# Side-chain replacements in a minibinder for rice germin-like protein 2-4

The starting design is a 73-residue minibinder that the computational model cannot place on its target with any confidence. That target is the cupin type-1 domain of germin-like protein 2-4 from Oryza sativa subsp. japonica. All structures and binding outcomes here are computed predictions, not experimental measurements.

Target sequence: SGVRAAGNFSPETGFAGVSVTPAQFPGLHTLGMSFARADLSAAGGVNPPHYHPRATETALVLAGRVYAGFVDSGGRLFAKVLEQGEVMVFPRAMVHFQLNVGDTPATVYGAFNSENPGIVRIPATVFGSGIREAVLERAFGLTPAELR

Starting binder sequence: DNENGDEYLETKVYYGDNVKVLAMKFRTKKGSIFIMAFIFHKDGTMDIKVYKLEKDRPFDIEVDGDKVKIVVN

A model of the two together, with the target as the first chain:
């Protein structure tokens, strides 16, 4: 199927994601849509900040309590805690995230207005893509972490 | 190749009334270690702070009101 069971979370982020695409449901290939399920572990599981270059996403919390939001092109944050049954829209190409703030695993279902939304994960792209450290240091004003 | 998500080393969260913090430790392809902290303020603003570590060490999030500090152990 493509659905991961609870407990198969990434140990680093507490996130488990599954996509539902035209490959699994051939009828979808002409409808311009796709779907994803995100599971977030209770210990602060997070779908790290990312964006979908080719789609807007409507996210529905199926279970749990999820702090979710997006940042617009002017740098403004639109975020709130979503309870079960609540919905948020992440506009196309806007950086967004989901963070489980509840005591139980959370499940978020995402619907996309594209068969191929794409994904750009911000932390890994910024630091894992090969951008020279000198550029990152200047751009972020980097300082050593505080030591005790 | 866009496998950037596989380079996360550690994630910590702080969920408080005045501020929420998501801090992620990450290793670059060249072996450098960074922590990227997303700080979500009650007034609806967000800050991003980035820290460079000389080696992979545990860290904690310390919060005093609205002030957020990453403490490396």
């Amino acid at each position: 199927s493509g659905v991961r069971a609870a407990g198969n979370f990434s140990p680093e982020t507490g996130f488990a994601g599954v996509s539902v695409t035209p490959a699994q449901f051939p009828g979808l290939h002409t409808l311009g849509m796709s779907f994803a399920r995100a599971d977030l572990s209770a210990a602060g599981g997070v779908n790290p900040p990312h964006y979908h270059p080719r789609a807007t996403e409507t996210a529905l919390v199926l279970a749990g309590r999820v702090y979710a939001g997006f940042v617009d092109s002017g740098g403004r944050l639109f975020a709130k805690v979503l309870e079960q049954g609540e919905v948020m829209v992440f506009p196309r190409a806007m950086v967004h995230f989901q963070l489980n703030v509840g005591d139980t695993p959370a499940t978020v279902y995402g619907a996309f207005n594209s068969e191929n939304p794409g994904i750009v994960r911000i932390p890994a792209t910024v630091f894992g893509s090969g951008i020279r450290e000198a550029v990152l240091e200047r751009a972020f004003g980097l300082t050593p972490a505080e030591l005790r | 190749d866009n496998e950037n998500g596989d380079e996360y080393l550690e994630t910590k969260v702080y969920y408080g009334d005045n501020v929420k913090v998501l801090a992620m430790k990450f290793r670059t392809k060249k072996g450098s270690i960074f922590i990227m902290a997303f700080i979500f303020h009650k007034d609806g603003t967000m800050d991003i702070k980035v820290y460079k570590l000389e080696k992979d060490r545990p860290f904690d999030i310390e919060v005093d009101g609205d002030k957020v500090k990453i403490v490396v152990n």

Each mutant is built on the best design so far, called the parent, and is compared with it. All replacements are in the binder.

## p.Tyr8Leu and p.Tyr15Trp

The mutant carrying p.Tyr8Leu and p.Tyr15Trp scores below the parent. The first strand loses one aromatic ring and has another enlarged. Neither design has a reliable placement, so contacts cannot explain the drop, and the pair is discarded.

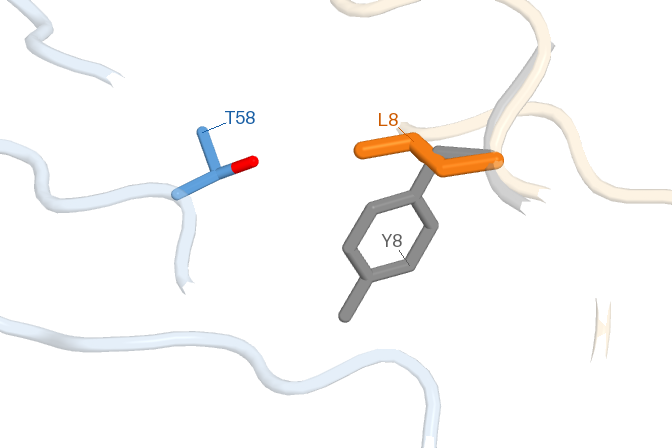
p.Tyr8Leu near target Thr58, with the parent laid onto the mutant's pose; close-ups show the old side chain in gray, the new one in orange and target residues in blue. In every panel, a dashed line is a polar contact in that particular model; the text goes by what most predictions agree on, which may be fewer bonds.

## p.Phe38His and p.Arg57Thr

Together, p.Phe38His and p.Arg57Thr are disfavored by the calculation. A hydrophobic ring in the third strand becomes polar, and a loop loses a positive charge. The binding mode remains uncertain, and either replacement could be responsible.

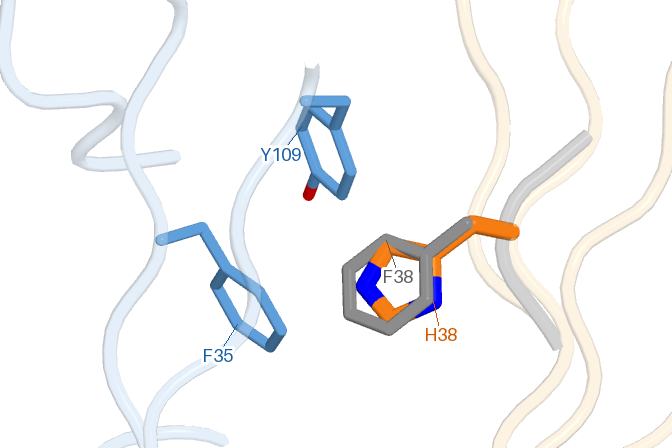
p.Phe38His near target Phe35 and Tyr109, with the parent laid onto the mutant's pose.

## p.Phe34Val

With p.Phe34Val, the design is predicted to bind more weakly. Valine offers much less nonpolar surface at this third-strand position, but there are no dependable contacts to link that to the result.

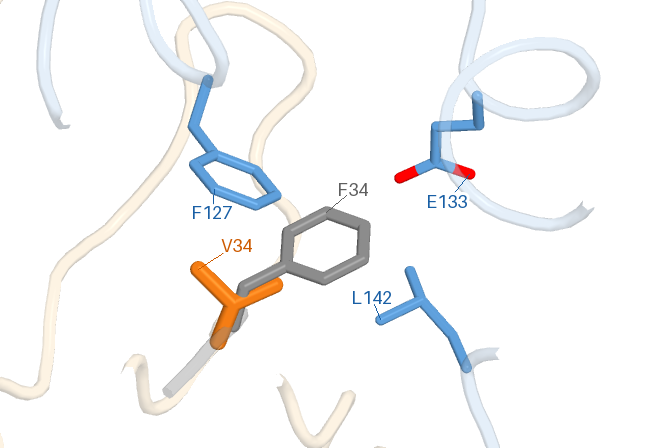
p.Phe34Val with target Phe127, Glu133 and Leu142.

## p.Phe38Tyr

The p.Phe38Tyr mutant is less likely to bind, by the model. It keeps the ring and adds only a hydroxyl. That group may be awkward to accommodate, though its surroundings are uncertain in both designs.

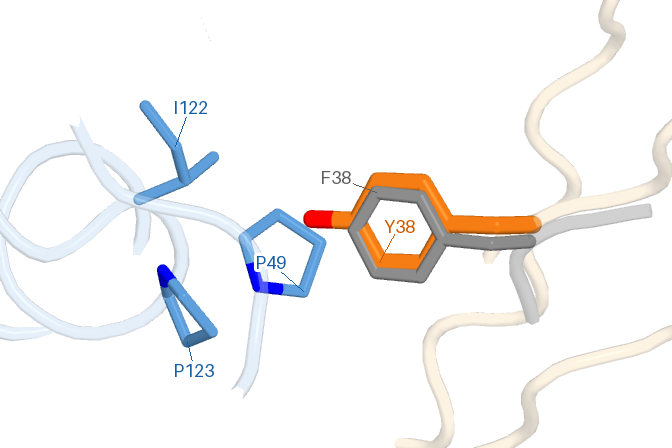
p.Phe38Tyr with target Pro49, Ile122 and Pro123.

## p.Phe34Ile

The p.Phe34Ile mutant is disfavored by the calculation. Isoleucine is larger than valine and strongly hydrophobic, so hydrophobicity alone seems insufficient here. Phenylalanine's size or flat shape may matter, an inference with no trustworthy pose behind it.

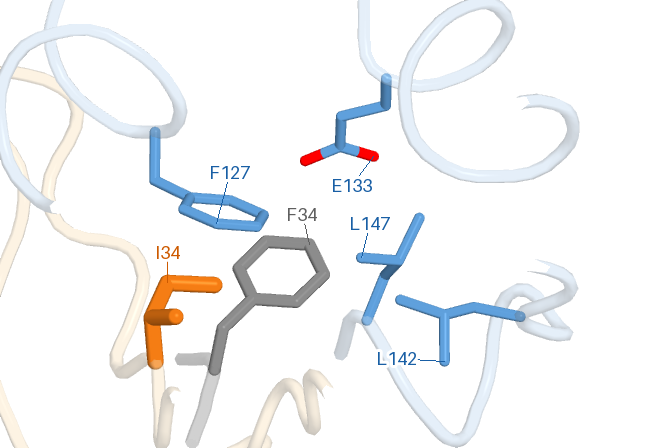
p.Phe34Ile with target Phe127, Glu133, Leu142 and Leu147.

## p.Glu62Asp

The p.Glu62Asp mutant scores about level with the parent. This fifth-strand side chain stays acidic and shortens by one methylene. The binder still has no settled position, and glutamate is retained.

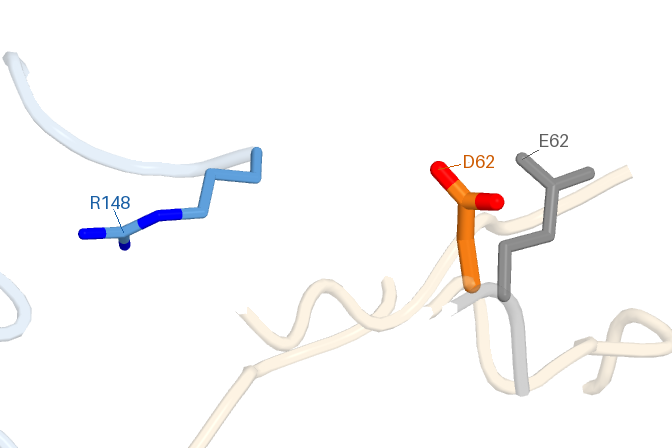
p.Glu62Asp with target Arg148.

## p.Phe26Asp and p.Phe38Ile

Combining p.Phe26Asp with p.Phe38Ile gives weaker predicted binding. The second and third strands each lose an aromatic ring, and aspartate is generally a poor strand former. Either could be costly, but the uncertain placement leaves the cause open.

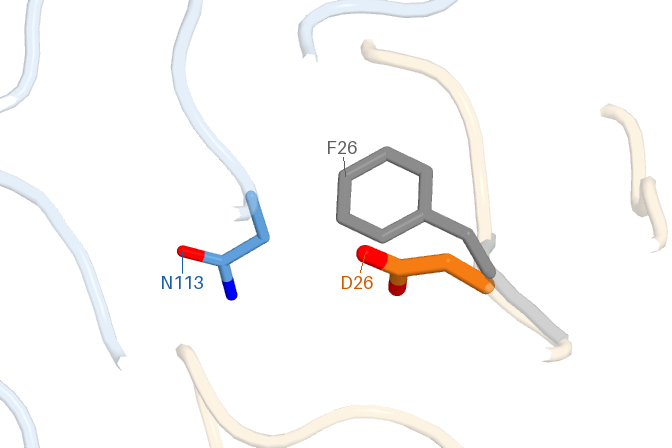
p.Phe26Asp near target Asn113, with the parent laid onto the mutant's pose.

## p.Asn4Asp and p.Phe34Lys

The pair p.Asn4Asp and p.Phe34Lys scores below the parent, which remains the starting design. One charge enters the amino-terminal loop and another the third strand. The result fits a preference for binder Phe34, although the loop replacement may contribute and no reliable contacts are available.

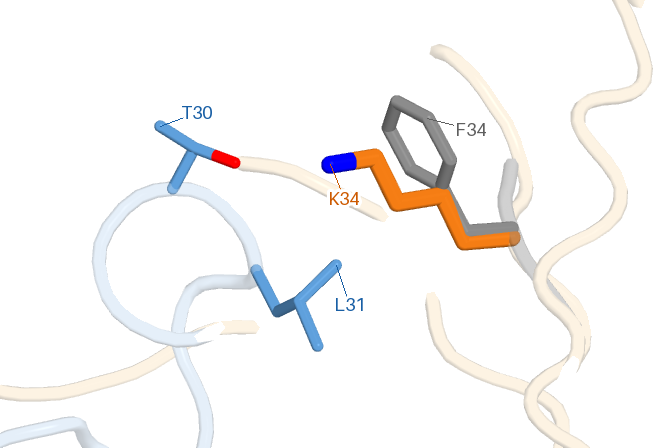
p.Phe34Lys near target Thr30 and Leu31, with the parent laid onto the mutant's pose.

## p.Val13Ala and p.Lys20Thr

With p.Val13Ala and p.Lys20Thr, the design is far more likely to bind, by the model, and becomes the parent. It now has a defined pose, in which binder Ala13 in the first strand rests against target Leu99, and binder Thr20 in the second lies against target Tyr67.

Both new side chains are smaller, and a positive charge is gone. This plausibly lets the strands approach a largely nonpolar patch of the target. Since the replacements arrive together, neither can be credited alone.

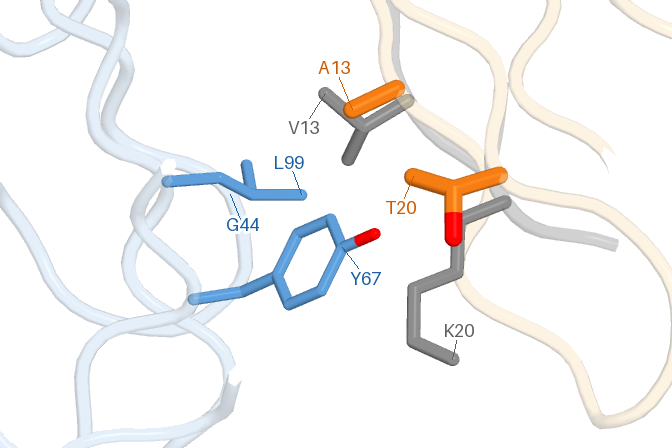
p.Val13Ala and p.Lys20Thr with target Gly44, Tyr67 and Leu99.

## p.Lys29His

With p.Lys29His, predicted binding is essentially unchanged. The loop lysine only grazes target Gly128, whereas histidine sits against it, and binder Met36 gains contact with target Phe140. The extra packing brings no clear benefit, so Lys29 stays.

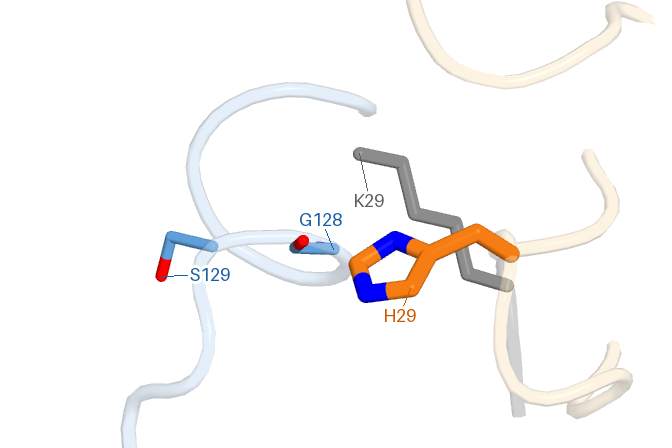
p.Lys29His with target Gly128 and Ser129.

## p.Met24Glu

The p.Met24Glu mutant is predicted to bind far more tightly and is carried forward. Methionine in the second strand lies against target Pro48 and Pro49. Glutamate keeps the Pro48 contact, exchanges Pro49 for Pro123 and forms a salt bridge with target Arg121. Its methylenes can cover proline rings while its carboxylate pairs with the arginine, which probably explains much of the gain.

The binder's amino terminus also engages: Asp1 makes a backbone hydrogen bond with target Ile119, and Asn4 bonds to the backbone of target Ala124 and touches Gly128. These gains appear to outweigh the nearby negative charge of target Glu12 and some lost contacts. Binder Tyr8 leaves target Thr13 and Pro48, and binder Thr11 loses a hydrogen bond to the Glu12 backbone.

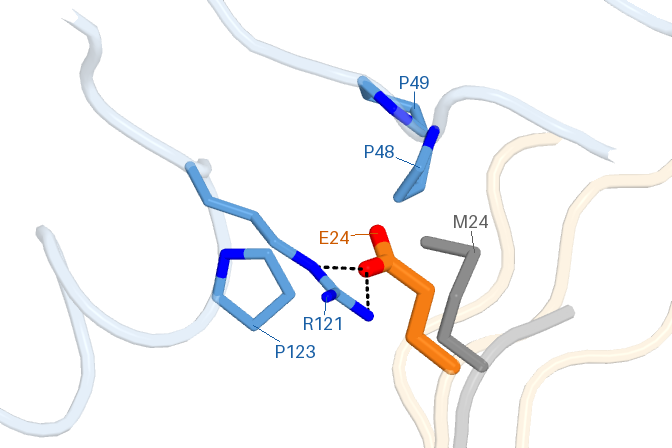
p.Met24Glu with target Pro48, Pro49, Arg121 and Pro123.

## p.Asn2Ser

The p.Asn2Ser mutant is neither favored nor disfavored by the calculation, and the parent stands. In the terminal loop, Asn2 touches target Val120 and hydrogen-bonds with Thr125 and the backbones of Ile119 and Arg121. Serine holds no consistent contact, and binder Asp1 loses its bond to Ile119. These interactions therefore look dispensable, perhaps because ordering a flexible chain end costs about as much as they return.

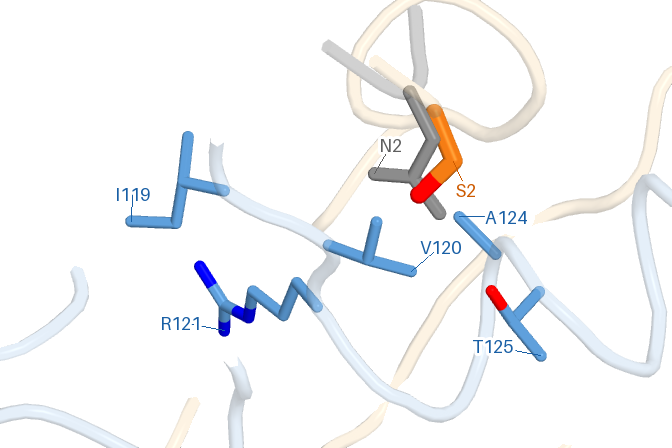
p.Asn2Ser with target Ile119, Val120, Arg121, Ala124 and Thr125.

## p.Lys52Arg

The p.Lys52Arg mutant scores about the same as the parent and is not kept. Lysine in the fourth strand lies along target Glu137 and Leu142, forming a salt bridge with the former. Arginine bridges both Glu133 and Glu137 but gives up that packing. Binder Thr28 and Lys30 also stop packing against Glu133, and the Asp1 backbone bond goes, so gains and losses may cancel.

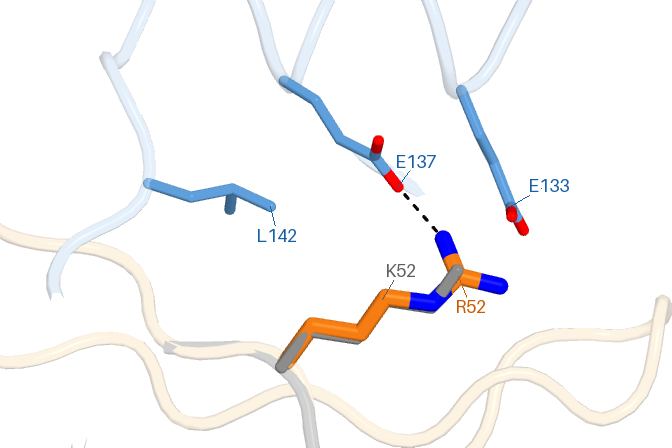
p.Lys52Arg with target Glu133, Glu137 and Leu142.

## p.Tyr51Met

With p.Tyr51Met, binding is predicted to be much weaker. The fourth-strand tyrosine spans target Thr143, Pro144 and Ala145, while methionine misses the proline. Aromatic rings stack well on proline, making that loss a plausible cause. Elsewhere, binder Tyr8 and Lys52 lose packing against target Ala124 and Glu137, respectively, and the Asp1 backbone bond disappears. Tyr51 is retained.

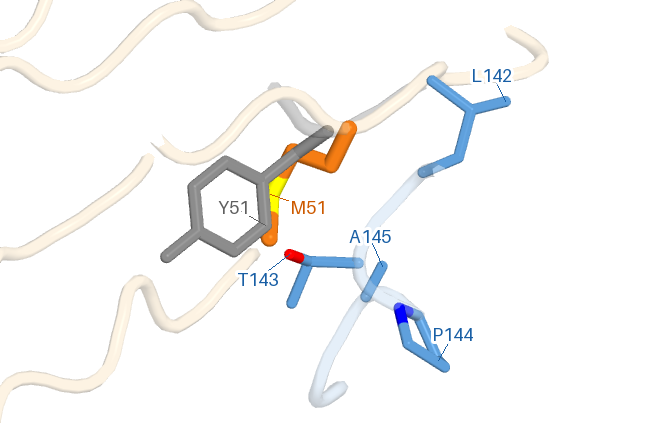
p.Tyr51Met with target Leu142, Thr143, Pro144 and Ala145.

## p.Asn2Val

The p.Asn2Val mutant scores far below the parent. Valine only brushes asparagine's target partners, and the Asp1 backbone bond is lost, but serine gives up these interactions without penalty. Here, however, binder Asn4 also lets go of target Ala124 and Gly128, while binder Thr11 gains contact with target Val46. The branched, nonpolar valine may thus disturb the neighboring loop in a way that serine does not.

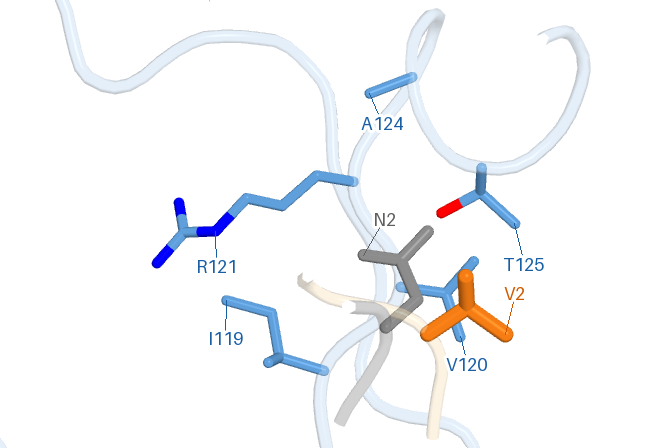
p.Asn2Val with target Ile119, Val120, Arg121, Ala124 and Thr125.

## p.Ser32Glu and p.Phe34Met

The combination of p.Ser32Glu and p.Phe34Met is strongly disfavored by the calculation. In the parent's third strand, Ser32 hydrogen-bonds to target Glu133, and Phe34 nestles against target Phe127, Glu133 and Glu137. The mutant can no longer be placed reliably. Glutamate may be repelled by this acidic helical surface, and methionine lacks the ring, like every other residue tried at position 34. The two effects cannot be separated, and neither replacement is kept.

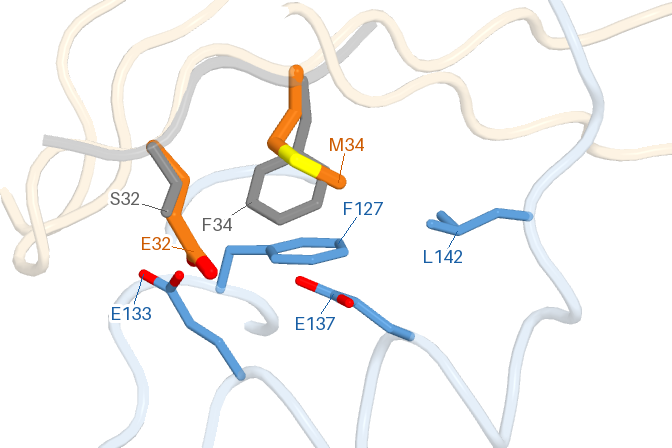
p.Ser32Glu and p.Phe34Met with target Phe127, Glu133, Glu137 and Leu142, with the mutant laid onto the parent's pose.

## p.Leu22Ile

The p.Leu22Ile mutant scores above the parent and replaces it. Leucine in the second strand contacts target Val46, Pro49 and Phe97, and isoleucine keeps these while adding Pro48. Its branching may fit this hydrophobic patch more closely and also suits a strand. Binder Asn2 loses its contacts with target Val120 and Arg121, consistent with their being dispensable.

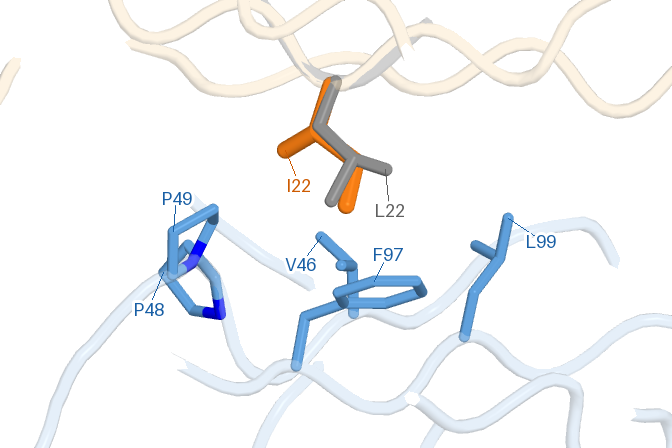
p.Leu22Ile with target Val46, Pro48, Pro49, Phe97 and Leu99.

## The final design

The highest-ranked variant carries p.Val13Ala, p.Lys20Thr, p.Leu22Ile and p.Met24Glu. It scores far above the starting design, and its interface is predicted with confidence.

Final binder sequence: DNENGDEYLETKAYYGDNVTVIAEKFRTKKGSIFIMAFIFHKDGTMDIKVYKLEKDRPFDIEVDGDKVKIVVN

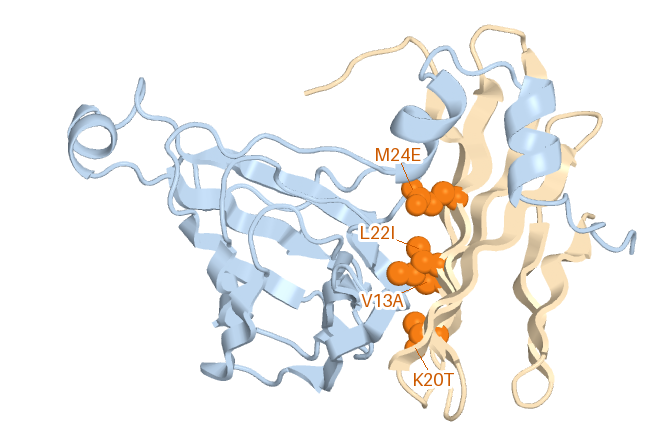
The whole final complex, with the target in pale blue, the binder in pale orange and the side chains that differ from the start as orange spheres.

## What this target wants from a binder

The predictions favor a largely nonpolar face of strands with well-placed polar partners. Small residues at binder positions 13 and 20, tested only as a pair, suit target Leu99 and Tyr67. Isoleucine is preferred to leucine at position 22, against target Val46, Pro48, Pro49 and Phe97. Glutamate is strongly preferred to methionine at position 24, within reach of target Arg121.

The model also favors keeping the binder's aromatic rings: Phe34 against target Phe127, Phe38 against target Pro49 and Ile122, and Tyr51 over target Pro144. The target's acidic Glu133 and Glu137 are met by a small hydrogen-bond donor, binder Ser32, and by lysine or arginine at position 52. Backbone hydrogen bonds from binder Val50, Ile70 and Val72 hold the target's carboxy-terminal tail in the final model, though no mutant tests them.

The calculations argue against trading those rings for aliphatic side chains, adding a hydroxyl at position 38 or placing valine at position 2. An acid at position 32 is also suspect, though it appears only in a double mutant. Extra contacts alone, as with histidine at position 29, do not ensure tighter predicted binding.